# Reading an antibody interface on a phosphopantetheine-binding protein

The target, a *Streptomyces* phosphopantetheine-binding protein: MSPEAQQDAEHPGGADRPPYVAPRTPAEQQVADVWSALLNVERVGAHDDFFGLSGTSLLLLRLSARLEAASGSPVDLAKLFEATTVEAQALLIGRQQPEPDGPKLVRRSRPGAESQ

The starting antibody Fv: VH: DVQLQESGPSLVKPSQTLSLTCSVTGDSVKSGRWSWIRKFPGNRLEYMGYVGPYGFKIYNPSLKSRISITRDTSKNQYYLDLNSVTTEDTATYYCANILRGYWGQGTLVTVSA VL: DIVLTQSPATLSVTPGNSVSLSCRASQSVFIFLHWYQQKSHESPRLLIKYNSNLHSGIPSRFSGSGSGTDFTLSINSVETEDFGMYFCQQVFSPSMTFGGGTKLEIK

Co-folded model of the target and the binder:
């Protein structure tokens, strides 16, 4: 018996599950929503571990595909496998977005044309 | 650079608990997966388990009743406890972060009366 | 439990020649297979992760291929520092089973 386990069967991680922290960014919420659907867990926190919620390597393949569809960017499976928490996967997705900062060489027009 | 160093007894009697420490420098045990692996005489490797971010653990099912892997993030260390050892637990024990390619040098633990 | 069978058990090769080492899984592990080298009195060295991803600092003469149940580690133009044991490991299931190894030795 696990007398300190306050959670019922809805929490597959049991006593090892970290305290709940609600998703704190849009990327964390996006990842948490995908996990909730894949793992059939109603409340996924930012510090939850995919394998701690009964995720498997096979489900991680499906997770990769769903995160790619949701974020619009390819997701590196090797990095996803290493990033086991919602927080870590959210950082991975955020980093993969293109930075449209640009190519501006327009400023060129003239070298050193920062001040005009 | 990252370094892992195992420490603990080299000789343990049957039925006792084998306790090892892995000291990590150059990286934090708070992130990533920190594992124990052992190599038996005859060159057979066995993955024992890991402790991961926020303290979650996965153990090899063959060891699940006897193994505990824990960590102390303030000391940047993680630990192996293997209960009720027998002579078949004689092996070289490695701490590792296998996905990042970090391994300790290994420590031979002999279980004998 | 997933069993990995490595063949051959020993492979003799003249430096400069190329070799292929086999790892066969008792069930599909998809791409979740790693390769390691271990020389005498050293710790294992990660070579390839997830079937084909070369680990940082590993020479490009090493490559991995296959999927599912049949995996191959290839070493193009073997060098003298390549001799030693080679292990595959599945990371698909929690047992994360290693193969029995292939010894690569000088012919």
């Amino acid at each position: 018996m696990s007398p300190e386990a306050q959670q019922d069967a809805e929490h597959p991680g049991g006593a090892d599950r970290p305290p709940y922290v609600a998703p704190r960014t849009p990327a964390e919420q996006q990842v948490a929503d995908v996990w909730s659907a894949l793992l059939n867990v109603e409340r996924v926190g930012a510090h939850d571990d995919f394998f701690g919620l009964s995720g498997t390597s096979l489900l991680l393949l499906r997770l990769s595909a769903r995160l790619e569809a949701a974020s619009g960017s390819p997701v590196d499976l090797a990095k996803l496998f290493e990033a086991t928490t919602v927080e870590a996967q959210a950082l991975l997705i955020g980093r993969q977005q293109p930075e449209p900062d640009g190519p501006k060489l327009v400023r060129r027009s003239r070298p050193g044309a920062e001040s005009q | 650079d990252v370094q892992l160093q195992e420490s603990g007894p080299s000789l343990v009697k049957p039925s006792q608990t084998l306790s090892l420490t892995c000291s990590v420098t150059g990286d934090s045990v708070k992130s990533g997966r920190w594992s124990w692996i052992r190599k038996f005489p005859g060159n057979r490797l066995e993955y024992m388990g890991y402790v991961g971010p926020y303290g979650f653990k996965i153990y090899n099912p063959s060891l699940k009743s006897r193994i505990s892997i824990t960590r102390d993030t303030s000391k940047n260390q993680y630990y192996l406890d293997l209960n009720s050892v027998t002579t078949e637990d004689t092996a070289t024990y490695y701490c590792a972060n296998i996905l990042r390619g970090y391994w300790g040098q290994g420590t031979l633990v002999t279980v004998s009366a | 439990d997933i069993v990995l069978t490595q063949s051959p058990a020993t492979l003799s090769v003249t430096p400069g020649n190329s070799v292929s080492l086999s790892c066969r899984a008792s069930q599909s592990v998809f791409i979740f297979l790693h390769w390691y080298q271990q020389k005498s009195h050293e710790s294992p060295r990660l070579l390839i992760k997830y079937n084909s991803n070369l680990h940082s600092g590993i020479p490009s003469r090493f490559s991995g291929s296959g999927s599912g149940t049949d995996f191959t580690l290839s070493i193009n133009s073997v060098e003298t520092e390549d001799f030693g044991m080679y292990f595959c490991q599945q990371v698909f299931s929690p047992s994360m089973t290693f193969g029995g190894g292939t010894k690569l030795e000088i012919k």

At the starting site, the target offered hydrophobic helical residues (F51, L58, L61, L77, F81), bordered by polar H47, D49, S57, E82 and E87. Binder residues are marked HC (heavy chain) or LC (light chain) and numbered sequentially along each chain; unmarked residues are the target's.

All structures, and all gains, losses and ties in binding, were computed rather than measured. Each variant was built on and compared with the incumbent, the best design so far, and only an improvement was carried forward.

## Around F51 and F81

The first variant was HC Y50->G + LC V91->D. The tyrosine had grazed F51, and the valine had rested against F81. The pair was predicted to destabilize the complex severely. The antibody docked differently, with the glycine out of contact and the aspartate making a backbone hydrogen bond with S57. Placing a charge beside F81, or removing a supporting ring, may have been costly.

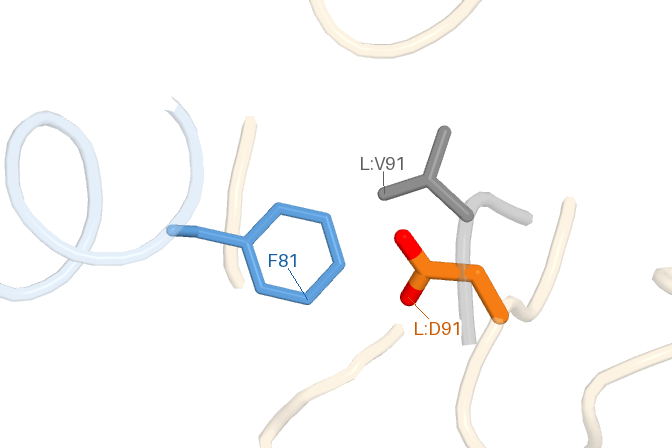
LC V91->D beside F81, with the old side chain gray, the new one orange and target residues blue. Throughout, dashed lines are the polar contacts of just the one model drawn; the text follows the consensus of the predictions, so the two can differ.

HC F56->T + LC K49->F replaced a ring lying against D49, F51 and G52 and a lysine salt-bridged to E82. Together they were predicted to be harmless. The threonine hydrogen-bonded to the F51 backbone, the phenylalanine only brushed A78 and E82, and HC Y54 slid from H47 toward D16. New contacts may have offset the lost salt bridge.

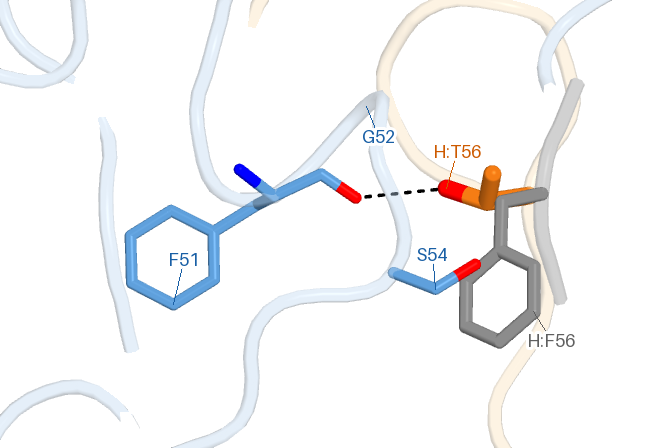
HC F56->T near F51, G52 and S54, with the old binder superimposed on the new pose.

In HC P53->H + LC F32->K, the proline had touched T85, and the phenylalanine S57, L77 and F81. The predicted harm was large. No reliable binding arrangement emerged, perhaps because lysine brought charge into a hydrophobic patch or because CDR-H2 needed proline's rigidity.

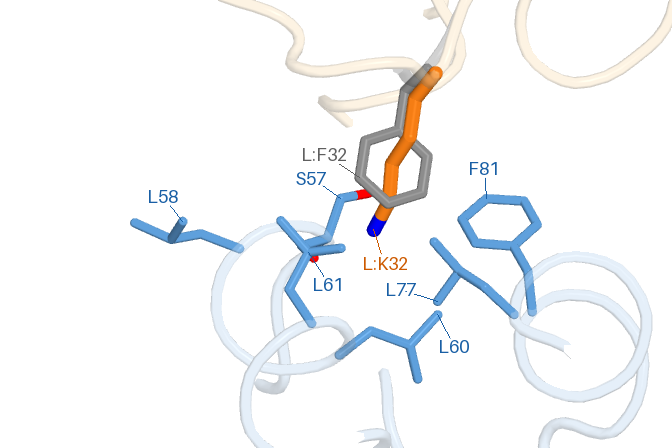
LC F32->K near S57, L77 and F81, overlaid on the earlier pose.

## The edges of the hydrophobic patch

HC I58->T + LC F30->Y altered an isoleucine that skimmed F51 and a ring covering L58 and L61. Predicted binding was essentially unchanged. The threonine made no lasting contact, while tyrosine covered the same leucines, suggesting room for its hydroxyl.

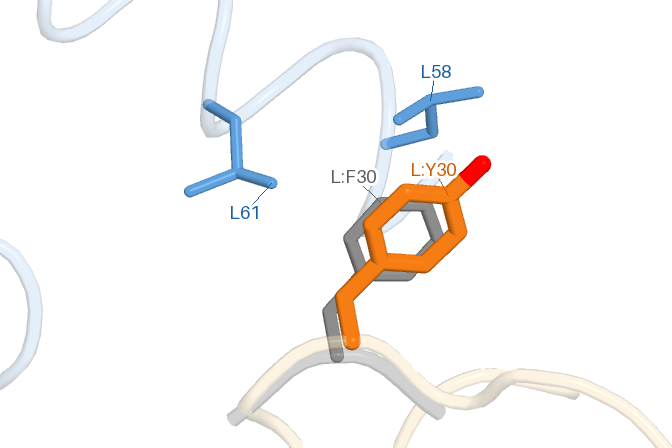
LC F30->Y against L58 and L61.

HC F56->S + LC K49->R returned to the ring over D49, F51 and G52 and the partner of E82. This variant was predicted to be harmless. Arginine kept the salt bridge, serine lost touch with the target, and HC Y54 moved toward D16 and R17. The ring at HC 56 appeared dispensable.

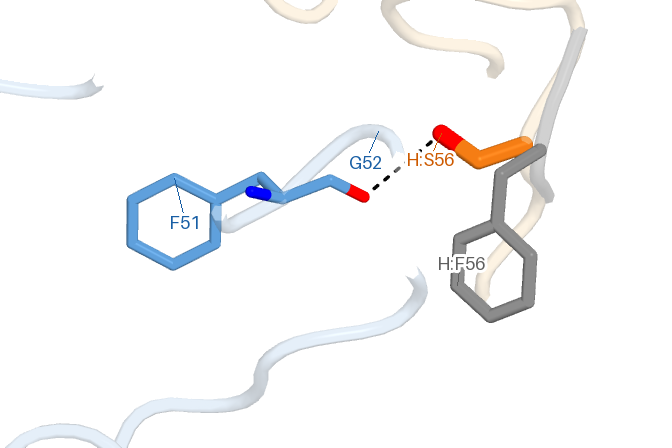
HC F56->S near F51 and G52, with the old binder superimposed on the new pose.

Next came HC L99->P + LC N53->D, where leucine had contacted F81 and E82 and asparagine had brushed A78. The complex was predicted to be about as stable as before. In an adjusted pose, proline retained only E82 and aspartate made no steady contact, so neither original side chain seemed essential.

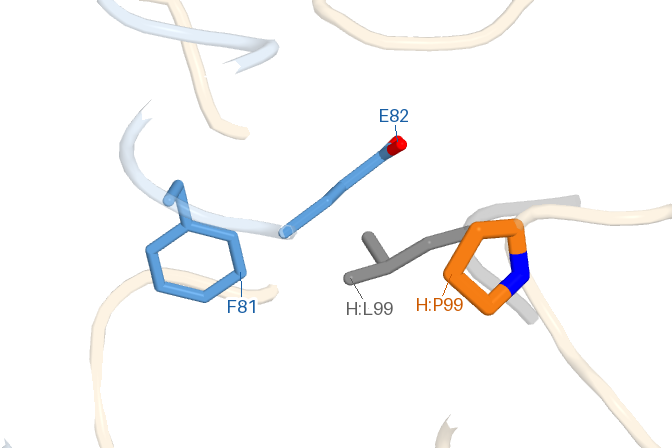
HC L99->P beside F81 and E82.

## CDR-H1, CDR-H2 and the light-chain aromatics

HC P53->F + LC F32->D changed the proline beside T85 and the ring among S57, L77 and F81. The mutations were predicted to be very harmful. The antibody found no dependable placement. Charge at LC 32 was again suspect, but so was replacing the proline with something bulky.

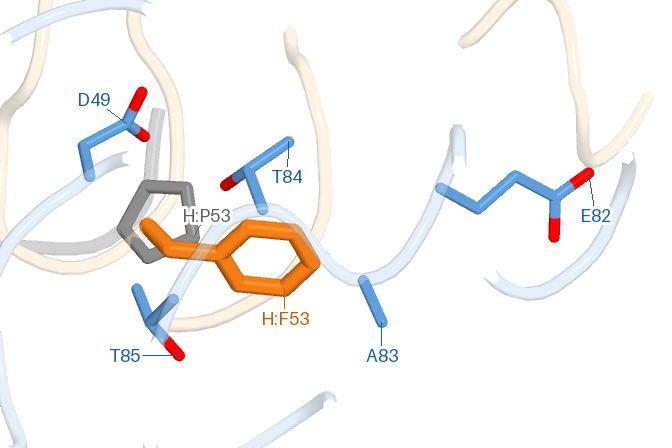
HC P53->F near D49, T84 and T85, overlaid on the earlier pose.

HC R33->W + HC F56->A removed an arginine lying against F51 and F81, plus the ring over D49, F51 and G52. Strong destabilization was predicted. No trustworthy complex was obtained. Because serine and threonine had been tolerated at HC 56, the arginine replacement was the likelier cause.

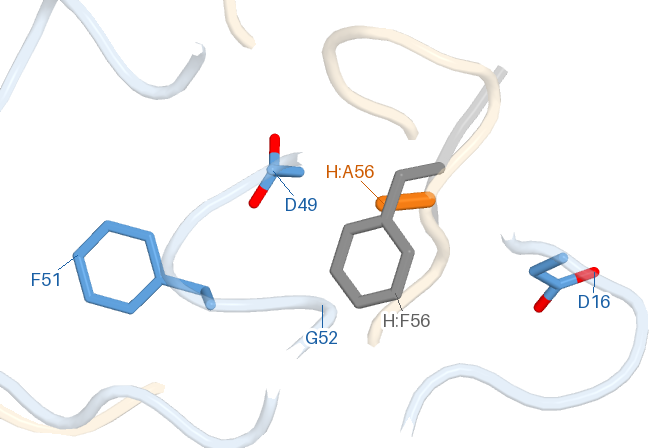
HC F56->A near D49, F51 and G52, overlaid on the earlier pose.

In HC I58->M + LC F92->V, the isoleucine had grazed F51, while the phenylalanine had touched S57 and L58 and made a backbone hydrogen bond with S57. The predicted effect was neutral. Methionine stayed clear of the target and valine kept only L58. As the antibody shifted, HC P53 reached D49 and G52, possibly compensating.

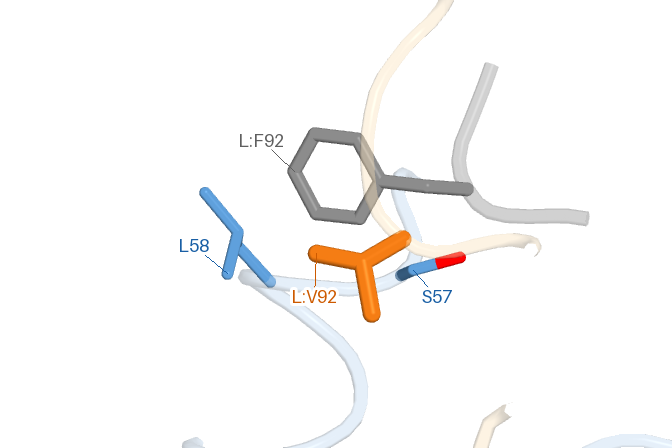
LC F92->V beside S57 and L58.

HC Y54->H + LC F32->I exchanged a tyrosine that hydrogen-bonded to H47 and E87 and touched T85, along with the ring against S57, L77 and F81. These mutations were predicted to be harmless. After some repositioning, histidine touched H47 and retained the E87 hydrogen bond, while isoleucine met S57, L61 and F81. Hydrophobicity at LC 32 apparently mattered more than aromaticity.

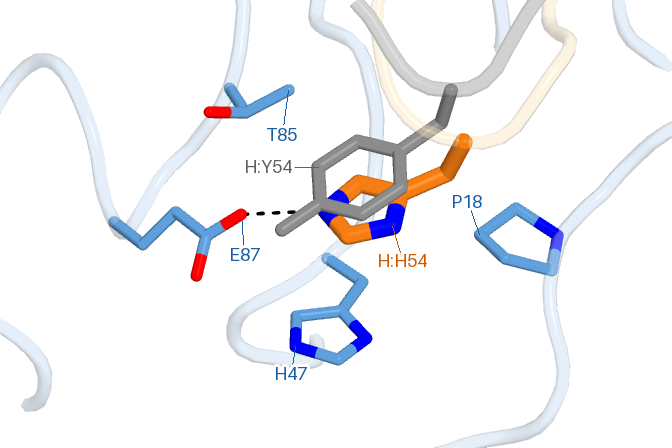
HC Y54->H among H47, T85 and E87.

HC R33->M + LC F30->L replaced the arginine on F51 and F81 and the ring on L58 and L61. The pair was predicted to destabilize the complex greatly. Docking became uncertain. Methionine lacks arginine's positive group, which can interact favorably with aromatic faces, although the lost light-chain ring could also have contributed.

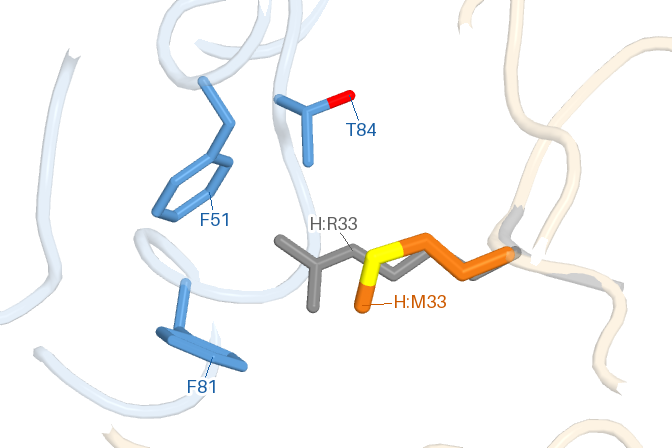
HC R33->M near F51, F81 and T84, overlaid on the earlier pose.

HC R33->A + HC Y54->E shortened that arginine and removed the tyrosine bonded to H47 and E87. The variant was predicted to be highly harmful. It yielded no credible arrangement. Alanine could hardly span F51 and F81, and glutamate may have been repelled by D48 and E87.

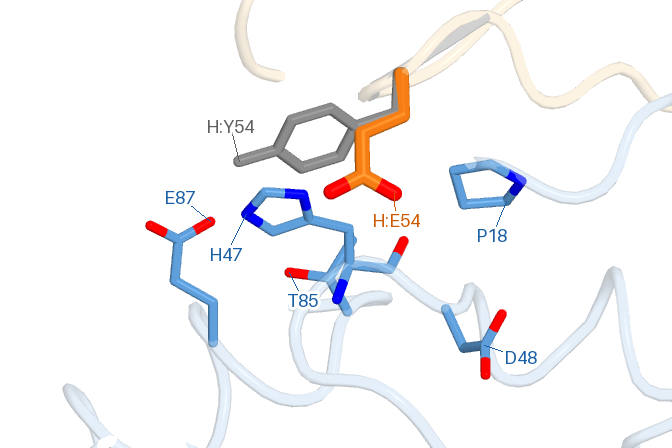
HC Y54->E near H47, D48 and E87, overlaid on the earlier pose.

## CDR-H2 and the CDR3 loops

HC F56->V + HC I98->V changed the ring over D49, F51 and G52 and an isoleucine without persistent target contact. This variant was predicted to stabilize the complex and became the incumbent. HC V56 only brushed F51 and G52, and HC V98 remained out of contact. HC P53 moved from T85 to D49, and HC Y54 gave up its H47 hydrogen bond and reached G13 and D16. Similar movements had accompanied neutral variants, so the contacts left the gain unexplained.

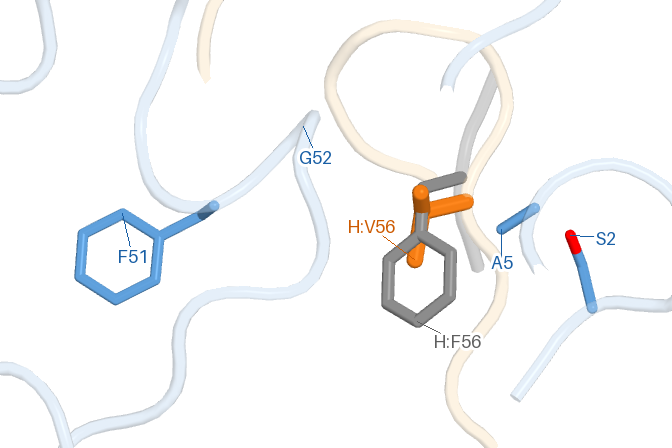
HC F56->V near F51 and G52, with the old binder superimposed on the new pose.

HC P53->R + HC V56->L replaced the proline now against D49 and the valine skimming F51 and G52. A large loss of stability was predicted. The antibody bound differently, with arginine touching T85 and salt-bridging to E87, and leucine against D49. The new ion pair apparently could not make up for disturbing the loop's fit.

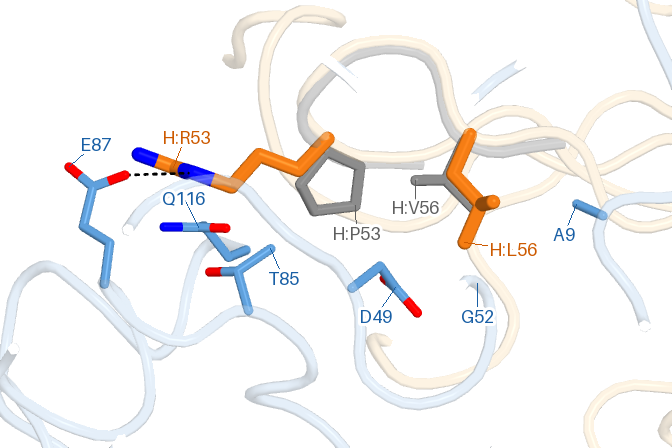
HC P53->R + HC V56->L near D49, T85 and E87, with the old binder superimposed on the new pose.

In HC L99->N + LC V91->I, the leucine had lain against F81, and the valine had only grazed S57 and F81. The pair was predicted to be helpful, and this variant took over as incumbent. Asparagine just brushed F81, whereas isoleucine pressed against it and took over the S57 backbone hydrogen bond from LC F92. HC R33 also regained contact with F81. The extra carbon at LC 91 plausibly improved packing, though neither mutation was tested alone.

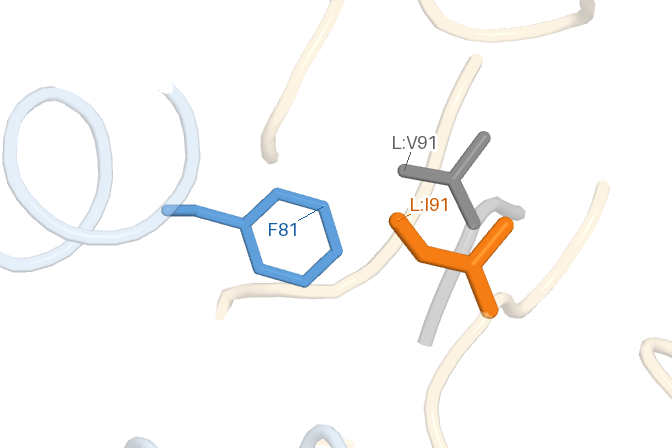
LC V91->I beside F81.

HC V56->I + HC I58->N altered a valine lightly touching F51, G52 and S54 and an isoleucine now clear of the target. The variant was predicted to be harmful. Both positions kept the same pattern of contacts, which offered no explanation.

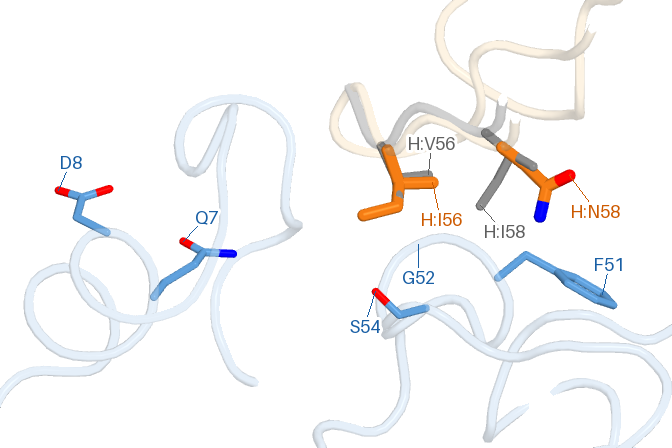
HC V56->I + HC I58->N near F51, G52 and S54.

HC V56->F + HC K57->T restored the original ring in place of that valine near F51, G52 and S54, and replaced a lysine with no stable contact. The combination was predicted to be harmless. Phenylalanine settled against S54, and threonine stayed off the target. This cautioned against crediting the earlier gain to HC V56 alone.

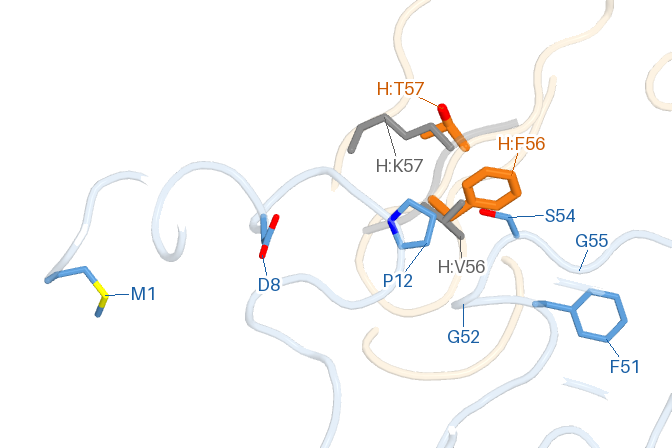
HC V56->F + HC K57->T near F51, G52 and S54.

## What the target wants

The best design carried HC F56->V + HC I98->V + HC L99->N + LC V91->I and was predicted to bind far better than the start.

Its sequence: VH: DVQLQESGPSLVKPSQTLSLTCSVTGDSVKSGRWSWIRKFPGNRLEYMGYVGPYGVKIYNPSLKSRISITRDTSKNQYYLDLNSVTTEDTATYYCANVNRGYWGQGTLVTVSA VL: DIVLTQSPATLSVTPGNSVSLSCRASQSVFIFLHWYQQKSHESPRLLIKYNSNLHSGIPSRFSGSGSGTDFTLSINSVETEDFGMYFCQQIFSPSMTFGGGTKLEIK

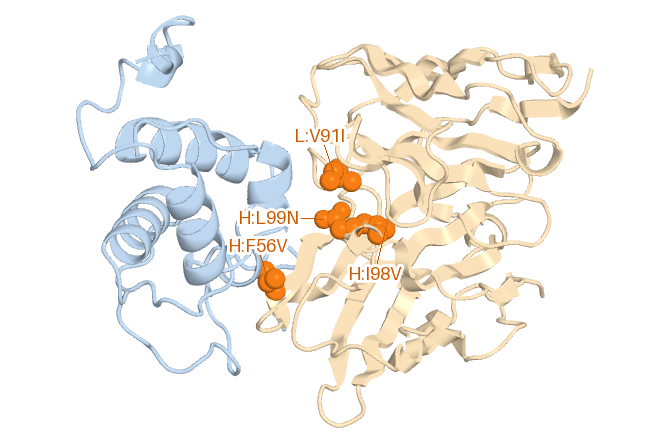
The final complex, with the target pale blue, the binder pale orange and the changed side chains as orange spheres.

The predictions favored enclosing F81 with HC R33, LC F32, LC Y50 and LC I91. They favored hydrophobic side chains at LC 32 and LC 91, and an aromatic at LC 30 beside L61. LC I31 covered L77 and A78, while LC F92, where valine was tolerated, covered S57, L58 and L61.

At the polar rim, the best model placed compact HC P53 against D49 and G52. HC Y54 nestled against G13, D16, R17 and P18 and hydrogen-bonded to the D49 backbone. HC R71 paired with D16 and LC K49 with E82, although the latter bridge appeared dispensable. HC 56 and HC 99 accepted varied chemistry.

The predictions disfavored replacing HC R33, enlarging HC P53, putting charge at LC 32, or putting an acid at LC 91 or HC 54. Because mutations always came in pairs, each of these preferences remained an inference.